Biochemist: How does a binder grip a surface where hydrophobic side chains lie beside loops rich in carboxylates, which are costly to strip of water? That is the problem posed by this NTP transferase domain-containing protein from Halobacteria.

The target sequence is: MCGGRGTRLGGATEKPMTPIGRRPMVDRVCDALARSRVEATHAVVSPHASATREHLVDGRRDLPVIDAPGDGYVADLRYAIERVGAGDAAARPFVTVAADLPLLDPAAVNGVIDAARAAGDDDAPASLTVCVPAARKRELGVSADAATEIDGREVVPAGINVVAGEEDGGSDGETESDDGDAAVHVTEDARLAVNVNYPSDVRVAERLLADGEADD

The starting 70-residue minibinder is: MTTEEYIEFFRELLRFARKNDFKSYEALVRAGLQGIRTGNFNLEEQEEAYRDGLILQREMEEEAARRRAQ

Co-folded model of the target and the binder:
Amino acid sequence: MCGGRGTRLGGATEKPMTPIGRRPMVDRVCDALARSRVEATHAVVSPHASATREHLVDGRRDLPVIDAPGDGYVADLRYAIERVGAGDAAARPFVTVAADLPLLDPAAVNGVIDAARAAGDDDAPASLTVCVPAARKRELGVSADAATEIDGREVVPAGINVVAGEEDGGSDGETESDDGDAAVHVTEDARLAVNVNYPSDVRVAERLLADGEADD
Amino acid sequence: MTTEEYIEFFRELLRFARKNDFKSYEALVRAGLQGIRTGNFNLEEQEEAYRDGLILQREMEEEAARRRAQ
Repeated sequence: MCGGRGTRLGGATEKPMTPIGRRPMVDRVCDALARSRVEATHAVVSPHASATREHLVDGRRDLPVIDAPGDGYVADLRYAIERVGAGDAAARPFVTVAADLPLLDPAAVNGVIDAARAAGDDDAPASLTVCVPAARKRELGVSADAATEIDGREVVPAGINVVAGEEDGGSDGETESDDGDAAVHVTEDARLAVNVNYPSDVRVAERLLADGEADD
Repeated sequence: MTTEEYIEFFRELLRFARKNDFKSYEALVRAGLQGIRTGNFNLEEQEEAYRDGLILQREMEEEAARRRAQ
């Protein structure tokens, strides 16, 4: 999902286009996904991200781009699912990833997929929200905006999630399980803990890339 | 509305979608609830999600009414 306007970064540059170590953040996220176990990747781009759109189209011929209407996250997600799911894709689980995770790599993506499968049944993944302790973000020196409390811990969403697909549920004996709330996966993994929202976050991400210490 | 009031709205909407076996609506409602509950949505995004939720609610109520008229 590529829709951030970058207002907290203080410039006219679209957030996904913010360079981290001479590469746009969106390229780092796309590379991580392309080398992971995900079967297909689509870029969903709001009307506010025209430079990001042109960059992806010019540089990534194997990456389908979906032009979302920009009507809010739920509406844009509905639009994207309908465009991807012309066949039976609405029955399949998918991963949503924000374009502000410059340290994301394929192993981190695969770890999230594995966590969702472990929380689910019969190899079907559960819906999963990935969060990072606010303390971990402070330890790394990155921003901790949008912190919330879950089970007495202050956490921040990582911006990577699993959305369970529709099941082939042919049974009326449904289990009444608590599927109203997504499972929460809390991780201290630096590859998922560094979201870039401010210029100081850019400096942290670049330092961690240069030092090879991203998992601290 | 407060974040907690948005959360409760989406929980009720999710229950309605599940009760009526509206699987496509269920996935969308769950995504909205997840975004609000986990803090992924700032206040403006919560309001946008709420407006989308009202549309989904209306559509589901209309579909439920159509099923009862059969």

Structural biologist: Every structure and effect here is a prediction, and none rests on a measurement. Each step mutates the binder and is compared with the baseline, the best design so far.

Biochemist: Should I expect S24->T/N40->M to leave binding intact, or change it?

Structural biologist: Expect a large change for the worse. In the starting binder, S24 in helix 2 hydrogen-bonds to target E166, and loop residue N40 rests against target P157. The variant cannot be placed reliably, so contacts do not reveal which mutation is responsible.

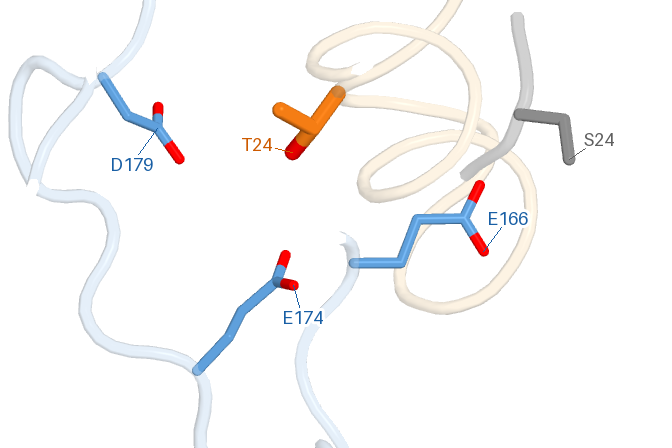
S24->T is overlaid on the earlier pose near target E166, E174 and D179, with the old side chain gray, the new one orange and target residues blue. Only one of the repeated predictions is pictured each time, with dashes for its possible hydrogen bonds; a bond that most other predictions lack is treated as absent in the text.

Biochemist: How does R11->K/E26->N alter recognition of the target?

Structural biologist: Predicted recognition worsens sharply. R11 in binder helix 1 forms a salt bridge with target D181, while E26 in helix 2 has no steady partner. Lysine's shorter reach might matter, but there is no dependable pose to check.

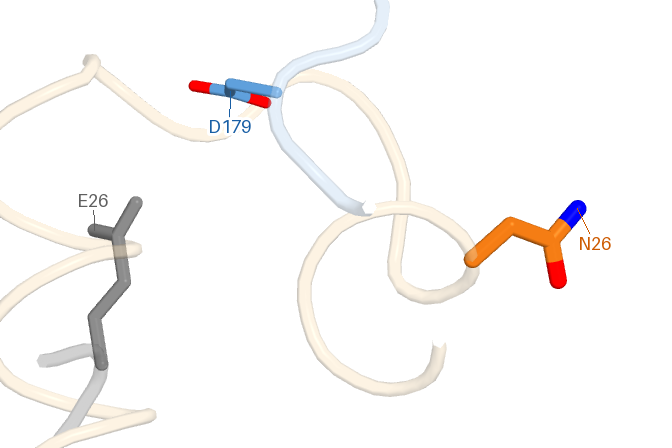
E26->N is overlaid on the earlier pose, with target D179.

Biochemist: Is it correct that F41->V/L56->A outperforms the baseline?

Structural biologist: No, it is predicted to fall far short. The binder's loop residue F41 lies against target Y73, and L56 in helix 3 against target R78. Shrinking both probably sacrifices hydrophobic packing, though the variant's placement is uncertain.

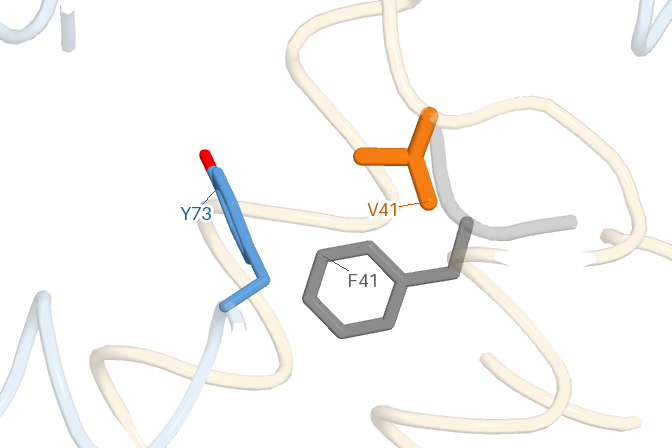
F41->V is shown with target Y73.

Biochemist: Will the target be bound less tightly after L14->A/E59->M?

Structural biologist: Yes, much less tightly in the prediction. Binder L14 in helix 1 touches target G180, and E59 in helix 3 pairs with target R78. No convincing pose emerges. Alanine has less reach and methionine cannot form a salt bridge, so either could contribute.

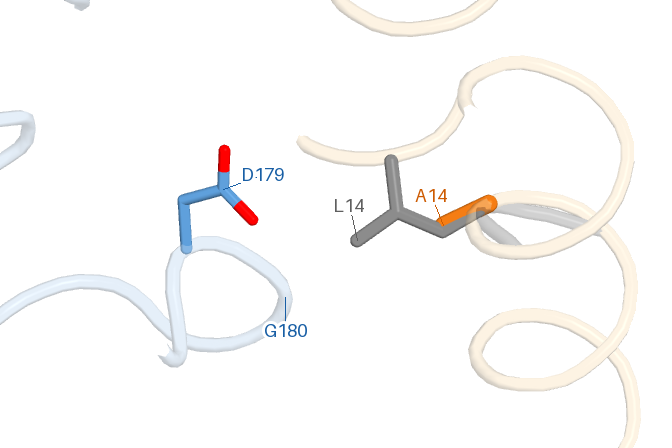
L14->A is overlaid on the earlier pose, with target D179 and G180.

Biochemist: Does R18->H/A49->K make this a weaker binder?

Structural biologist: Yes, far weaker as modelled. Binder R18 in helix 1 only grazes target S177, as A49 in helix 3 does target V74. Such light contacts do not explain the loss, and the variant has no reliable pose.

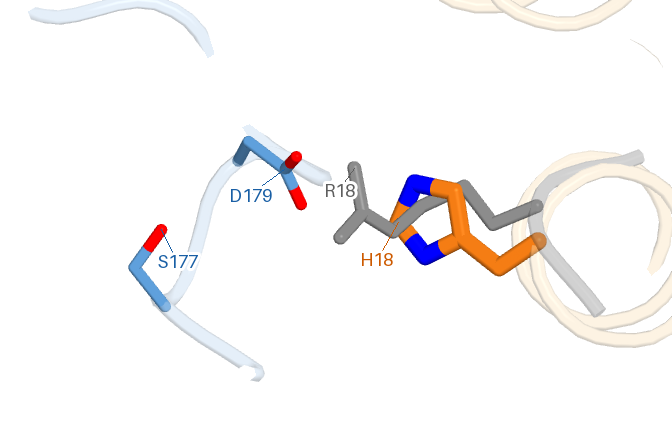
R18->H is overlaid on the earlier pose, with target S177 and D179.

Biochemist: Compare D52->T with the baseline: which binds more tightly?

Structural biologist: The variant is predicted to, and it becomes the baseline. D52 in binder helix 3 sits against target V74 and A75 and hydrogen-bonds to the A75 backbone. Threonine keeps the packing without that bond, and binder Q34 loses its bond to target T129. Presumably a neutral, methyl-bearing side chain suits this nonpolar patch enough to outweigh both losses.

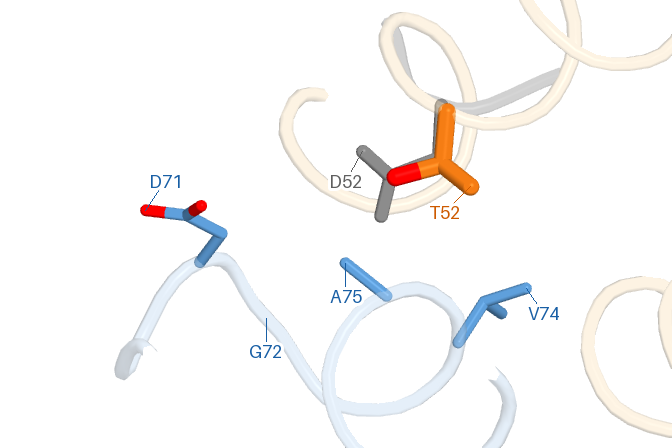
D52->T is shown with target D71, G72, V74 and A75.

Biochemist: Should I expect R11->K/F41->I to preserve binding?

Structural biologist: Expect a change for the worse. In this baseline, binder R11 bridges both D179 and D181 of the target, whereas lysine reaches only D179. Isoleucine still meets target Y73. The pose shifts, bringing binder T38 onto target P157 and binder A49 onto target V74. The cost could lie in losing arginine's forked head group, the aromatic ring, or both.

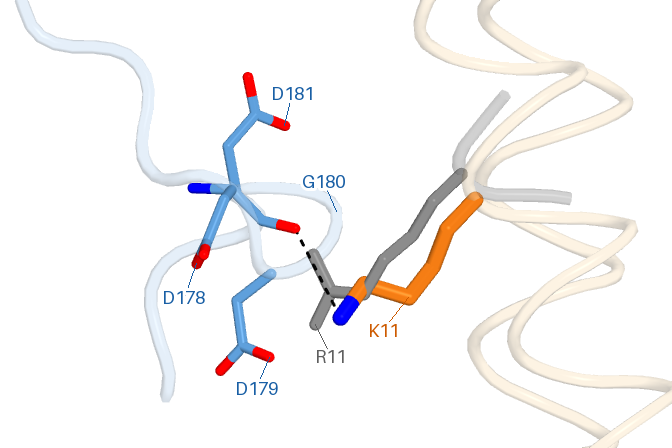
R11->K is shown with target D178, D179, G180 and D181.

Biochemist: How does N40->M alone alter recognition?

Structural biologist: Computed recognition deteriorates greatly. The binder's asparagine lies against target P157, and with methionine no trustworthy pose remains. This mutation suffices to do harm in this background, although the contacts do not say why.

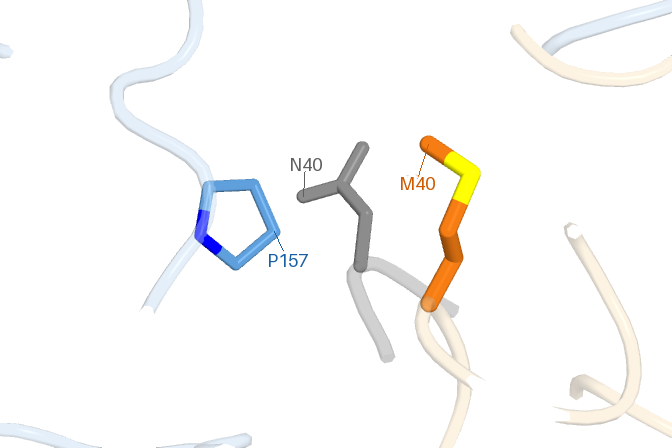
N40->M is overlaid on the earlier pose, with target P157.

Biochemist: Is it fair to say that A49->R outperforms the baseline?

Structural biologist: No, it is predicted to underperform badly. Binder A49 just brushes target V74, and the arginine variant finds no convincing placement. A long, charged side chain may fit poorly beside that valine, which would also agree with the earlier lysine variant.

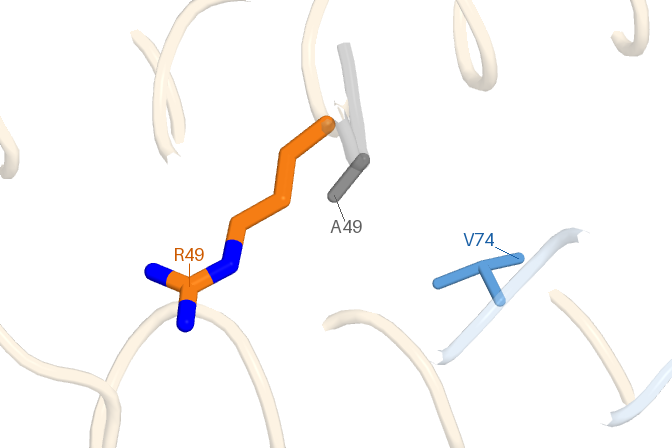
A49->R is overlaid on the earlier pose, with target V74.

Biochemist: Will the target be held less tightly after E48->K?

Structural biologist: No, about equally tightly by prediction, so the baseline stays. E48 in binder helix 3 contacts target G72, and lysine adds target D71. As the pose shifts, binder F10 meets target V74 and binder Q34 meets target N161, but binder F41 leaves target Y73. These changes may cancel.

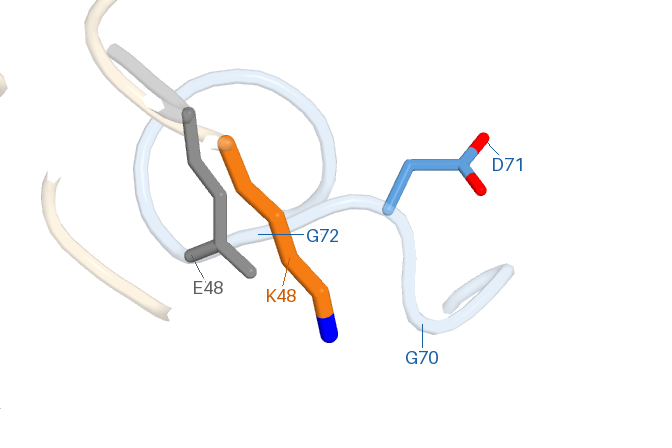
E48->K is shown with target G70, D71 and G72.

Biochemist: Does S24->V/R30->Q weaken the binder?

Structural biologist: No, modelled binding is essentially unchanged, and the pair is not kept. Binder S24 has no steady contact in this baseline, while valine reaches target I81. Also in helix 2, R30 hydrogen-bonds to the target's G180 backbone, whereas glutamine bonds to target T129. One polar contact may be standing in for another.

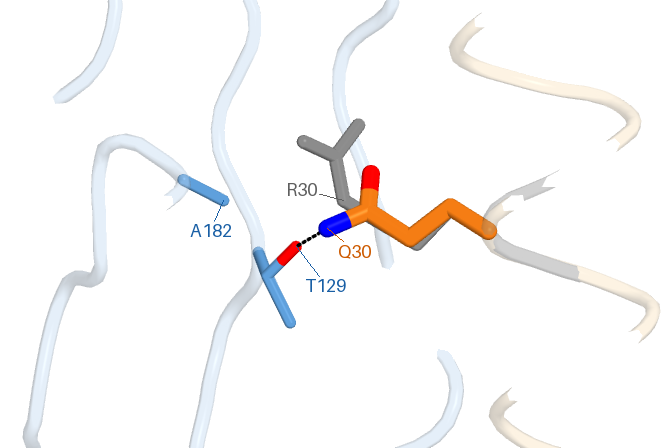
R30->Q is shown with target T129 and A182, with the old binder overlaid on the new pose.

Biochemist: Which binds more tightly, S24->Y/A49->W or the baseline?

Structural biologist: The baseline, by a wide predicted margin. Where the old side chains made little contact, tyrosine hydrogen-bonds to target R78 and E82, and tryptophan presses on target V74. The pose moves, with binder Q34 bonding to the target's V162 backbone and binder T38 touching target P157. These gains do not explain the result; perhaps the bulky rings force a poorer overall fit.

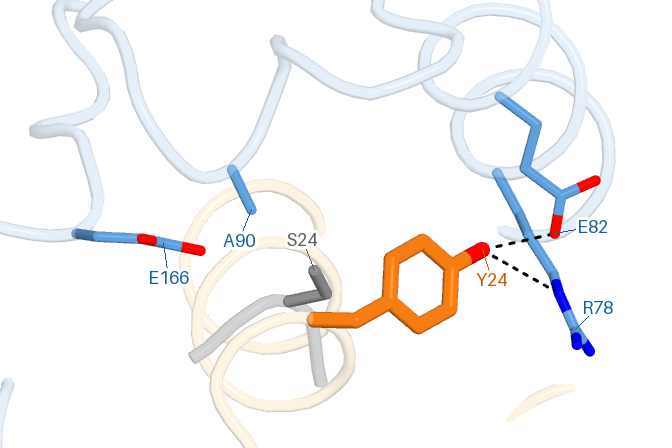
S24->Y is shown with target R78, E82, A90 and E166.

Biochemist: Should I expect S24->V/A27->Q to leave binding intact, or change it?

Structural biologist: Expect a large change for the better, and both mutations carry forward. A27 in binder helix 2 only skims target V163. Glutamine lies against target F94 and V163 and hydrogen-bonds to the backbone of R92 and A164. The new valine lightly touches target I81 and A91, the pose shifts, and binder Q34 regains its bond to target T129. An amide linking two backbone segments is a plausible cause, but glutamine is not tested alone.

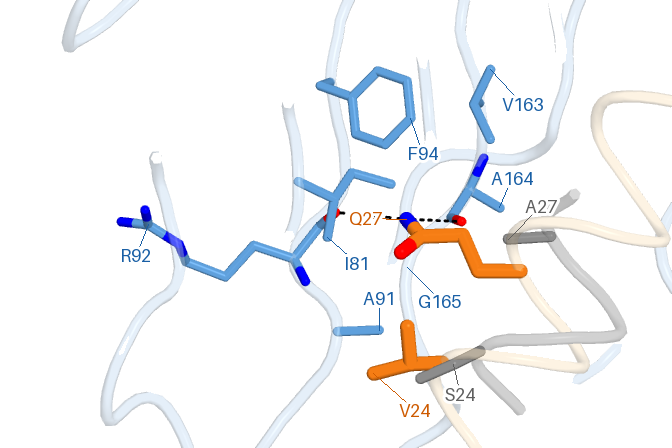
A27->Q and S24->V are shown with target I81, A91, R92, F94, V163, A164 and G165.

Biochemist: How does L28->F/R37->V alter recognition?

Structural biologist: It worsens in the prediction. Both sit in binder helix 2. L28 nestles against target L77, R78 and I81, and phenylalanine trades L77 for E82. Valine gives up R37's salt bridge to target D181 and finds no steady partner. Binder N40 also leaves target P157. New packing by binder F10, Q34 and I36 apparently fails to compensate.

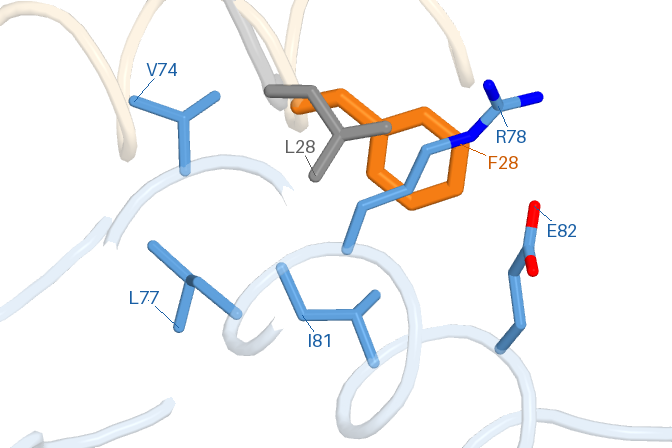
L28->F is shown with target V74, L77, R78, I81 and E82.

Biochemist: Is it correct that R37->H/N40->M outperforms the baseline?

Structural biologist: Yes, it is predicted to, and it becomes the baseline. Histidine loses the salt bridge but stays against target D181 and hydrogen-bonds to the A182 backbone. Methionine exchanges target P157 for Y73, T129 and N161. Binder R30 gains a bond to the target's G165 backbone, and binder T38 bonds to target T129 and touches V184, while binder L14 leaves target G180. Since methionine was harmful earlier, its fit probably depends on H37, the mutations at 24 and 27, or both.

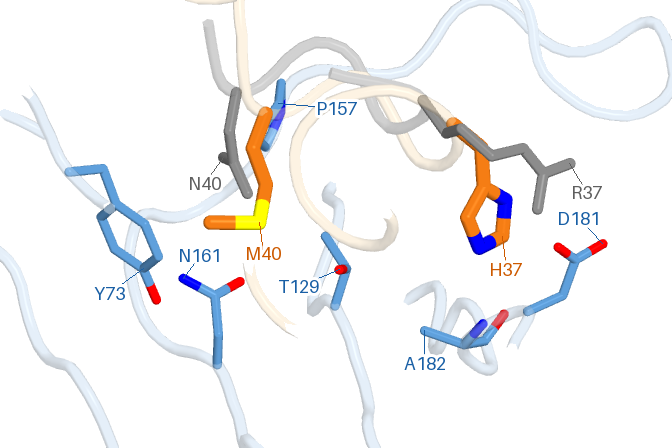
R37->H and N40->M are shown with target Y73, T129, P157, N161, D181 and A182.

Biochemist: Will the target be bound less tightly after R30->Q?

Structural biologist: Yes, far less tightly as computed. Binder R30 now hydrogen-bonds to the backbone of target A164 and G165, and the glutamine variant has no reliable pose. The same mutation was tolerated alongside S24->V when arginine had a different partner, so its reach may matter more in this arrangement.

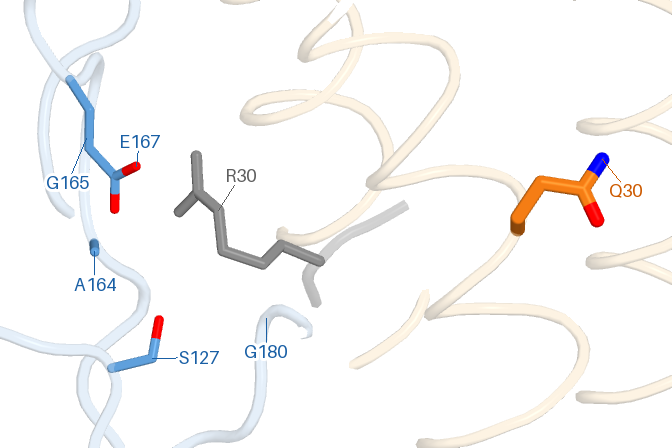
R30->Q is overlaid on the earlier pose, with target S127, A164, G165, E167 and G180.

Biochemist: Does E26->A make this a weaker binder?

Structural biologist: No, predicted binding is about the same, and the baseline stays. Binder E26 sits near the like charge of target E167. Alanine removes that pairing and touches target E166, while binder R18 gains a salt bridge to E166 and binder R30 a bond to target S127. The contacts leave the lack of benefit unexplained.

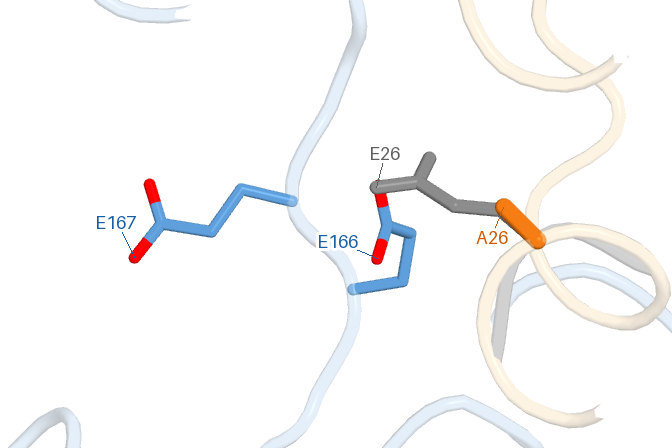
E26->A is shown with target E166 and E167.

Biochemist: Which design comes out best overall?

Structural biologist: The one carrying S24->V/A27->Q/R37->H/N40->M/D52->T. It is predicted to bind far better than the start, with a confidently modelled interface.

Its sequence is: MTTEEYIEFFRELLRFARKNDFKVYEQLVRAGLQGIHTGMFNLEEQEEAYRTGLILQREMEEEAARRRAQ

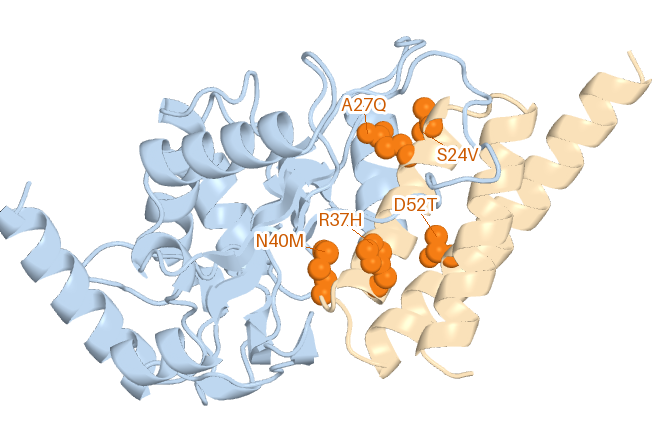
The whole final complex is shown with the target pale blue, the binder pale orange and side chains that differ from the start as orange spheres.

Biochemist: So what does this target want from a binder?

Structural biologist: The predictions favor polar side chains on helix 2 that reach the target's backbone: Q27 to R92 and A164, R30 to A164 and G165, Q34 to L128 and V162, and H37 to A182. Along the target helix from Y73 to R78, they favor uncharged packing from binder L28, F41, T52 and L56. Salt bridges complete the modelled interface, with binder R11, R18 and K23 facing the acidic loops and binder E59 facing target R78.

They argue against aspartate at binder position 52, large side chains at 49, and trimming 41 and 56 together, while E48->K and E26->A make little difference. They also caution against judging a side chain out of context: R30 is costly to replace in the final arrangement, and M40 is favored only in the design that also carries V24, Q27 and H37.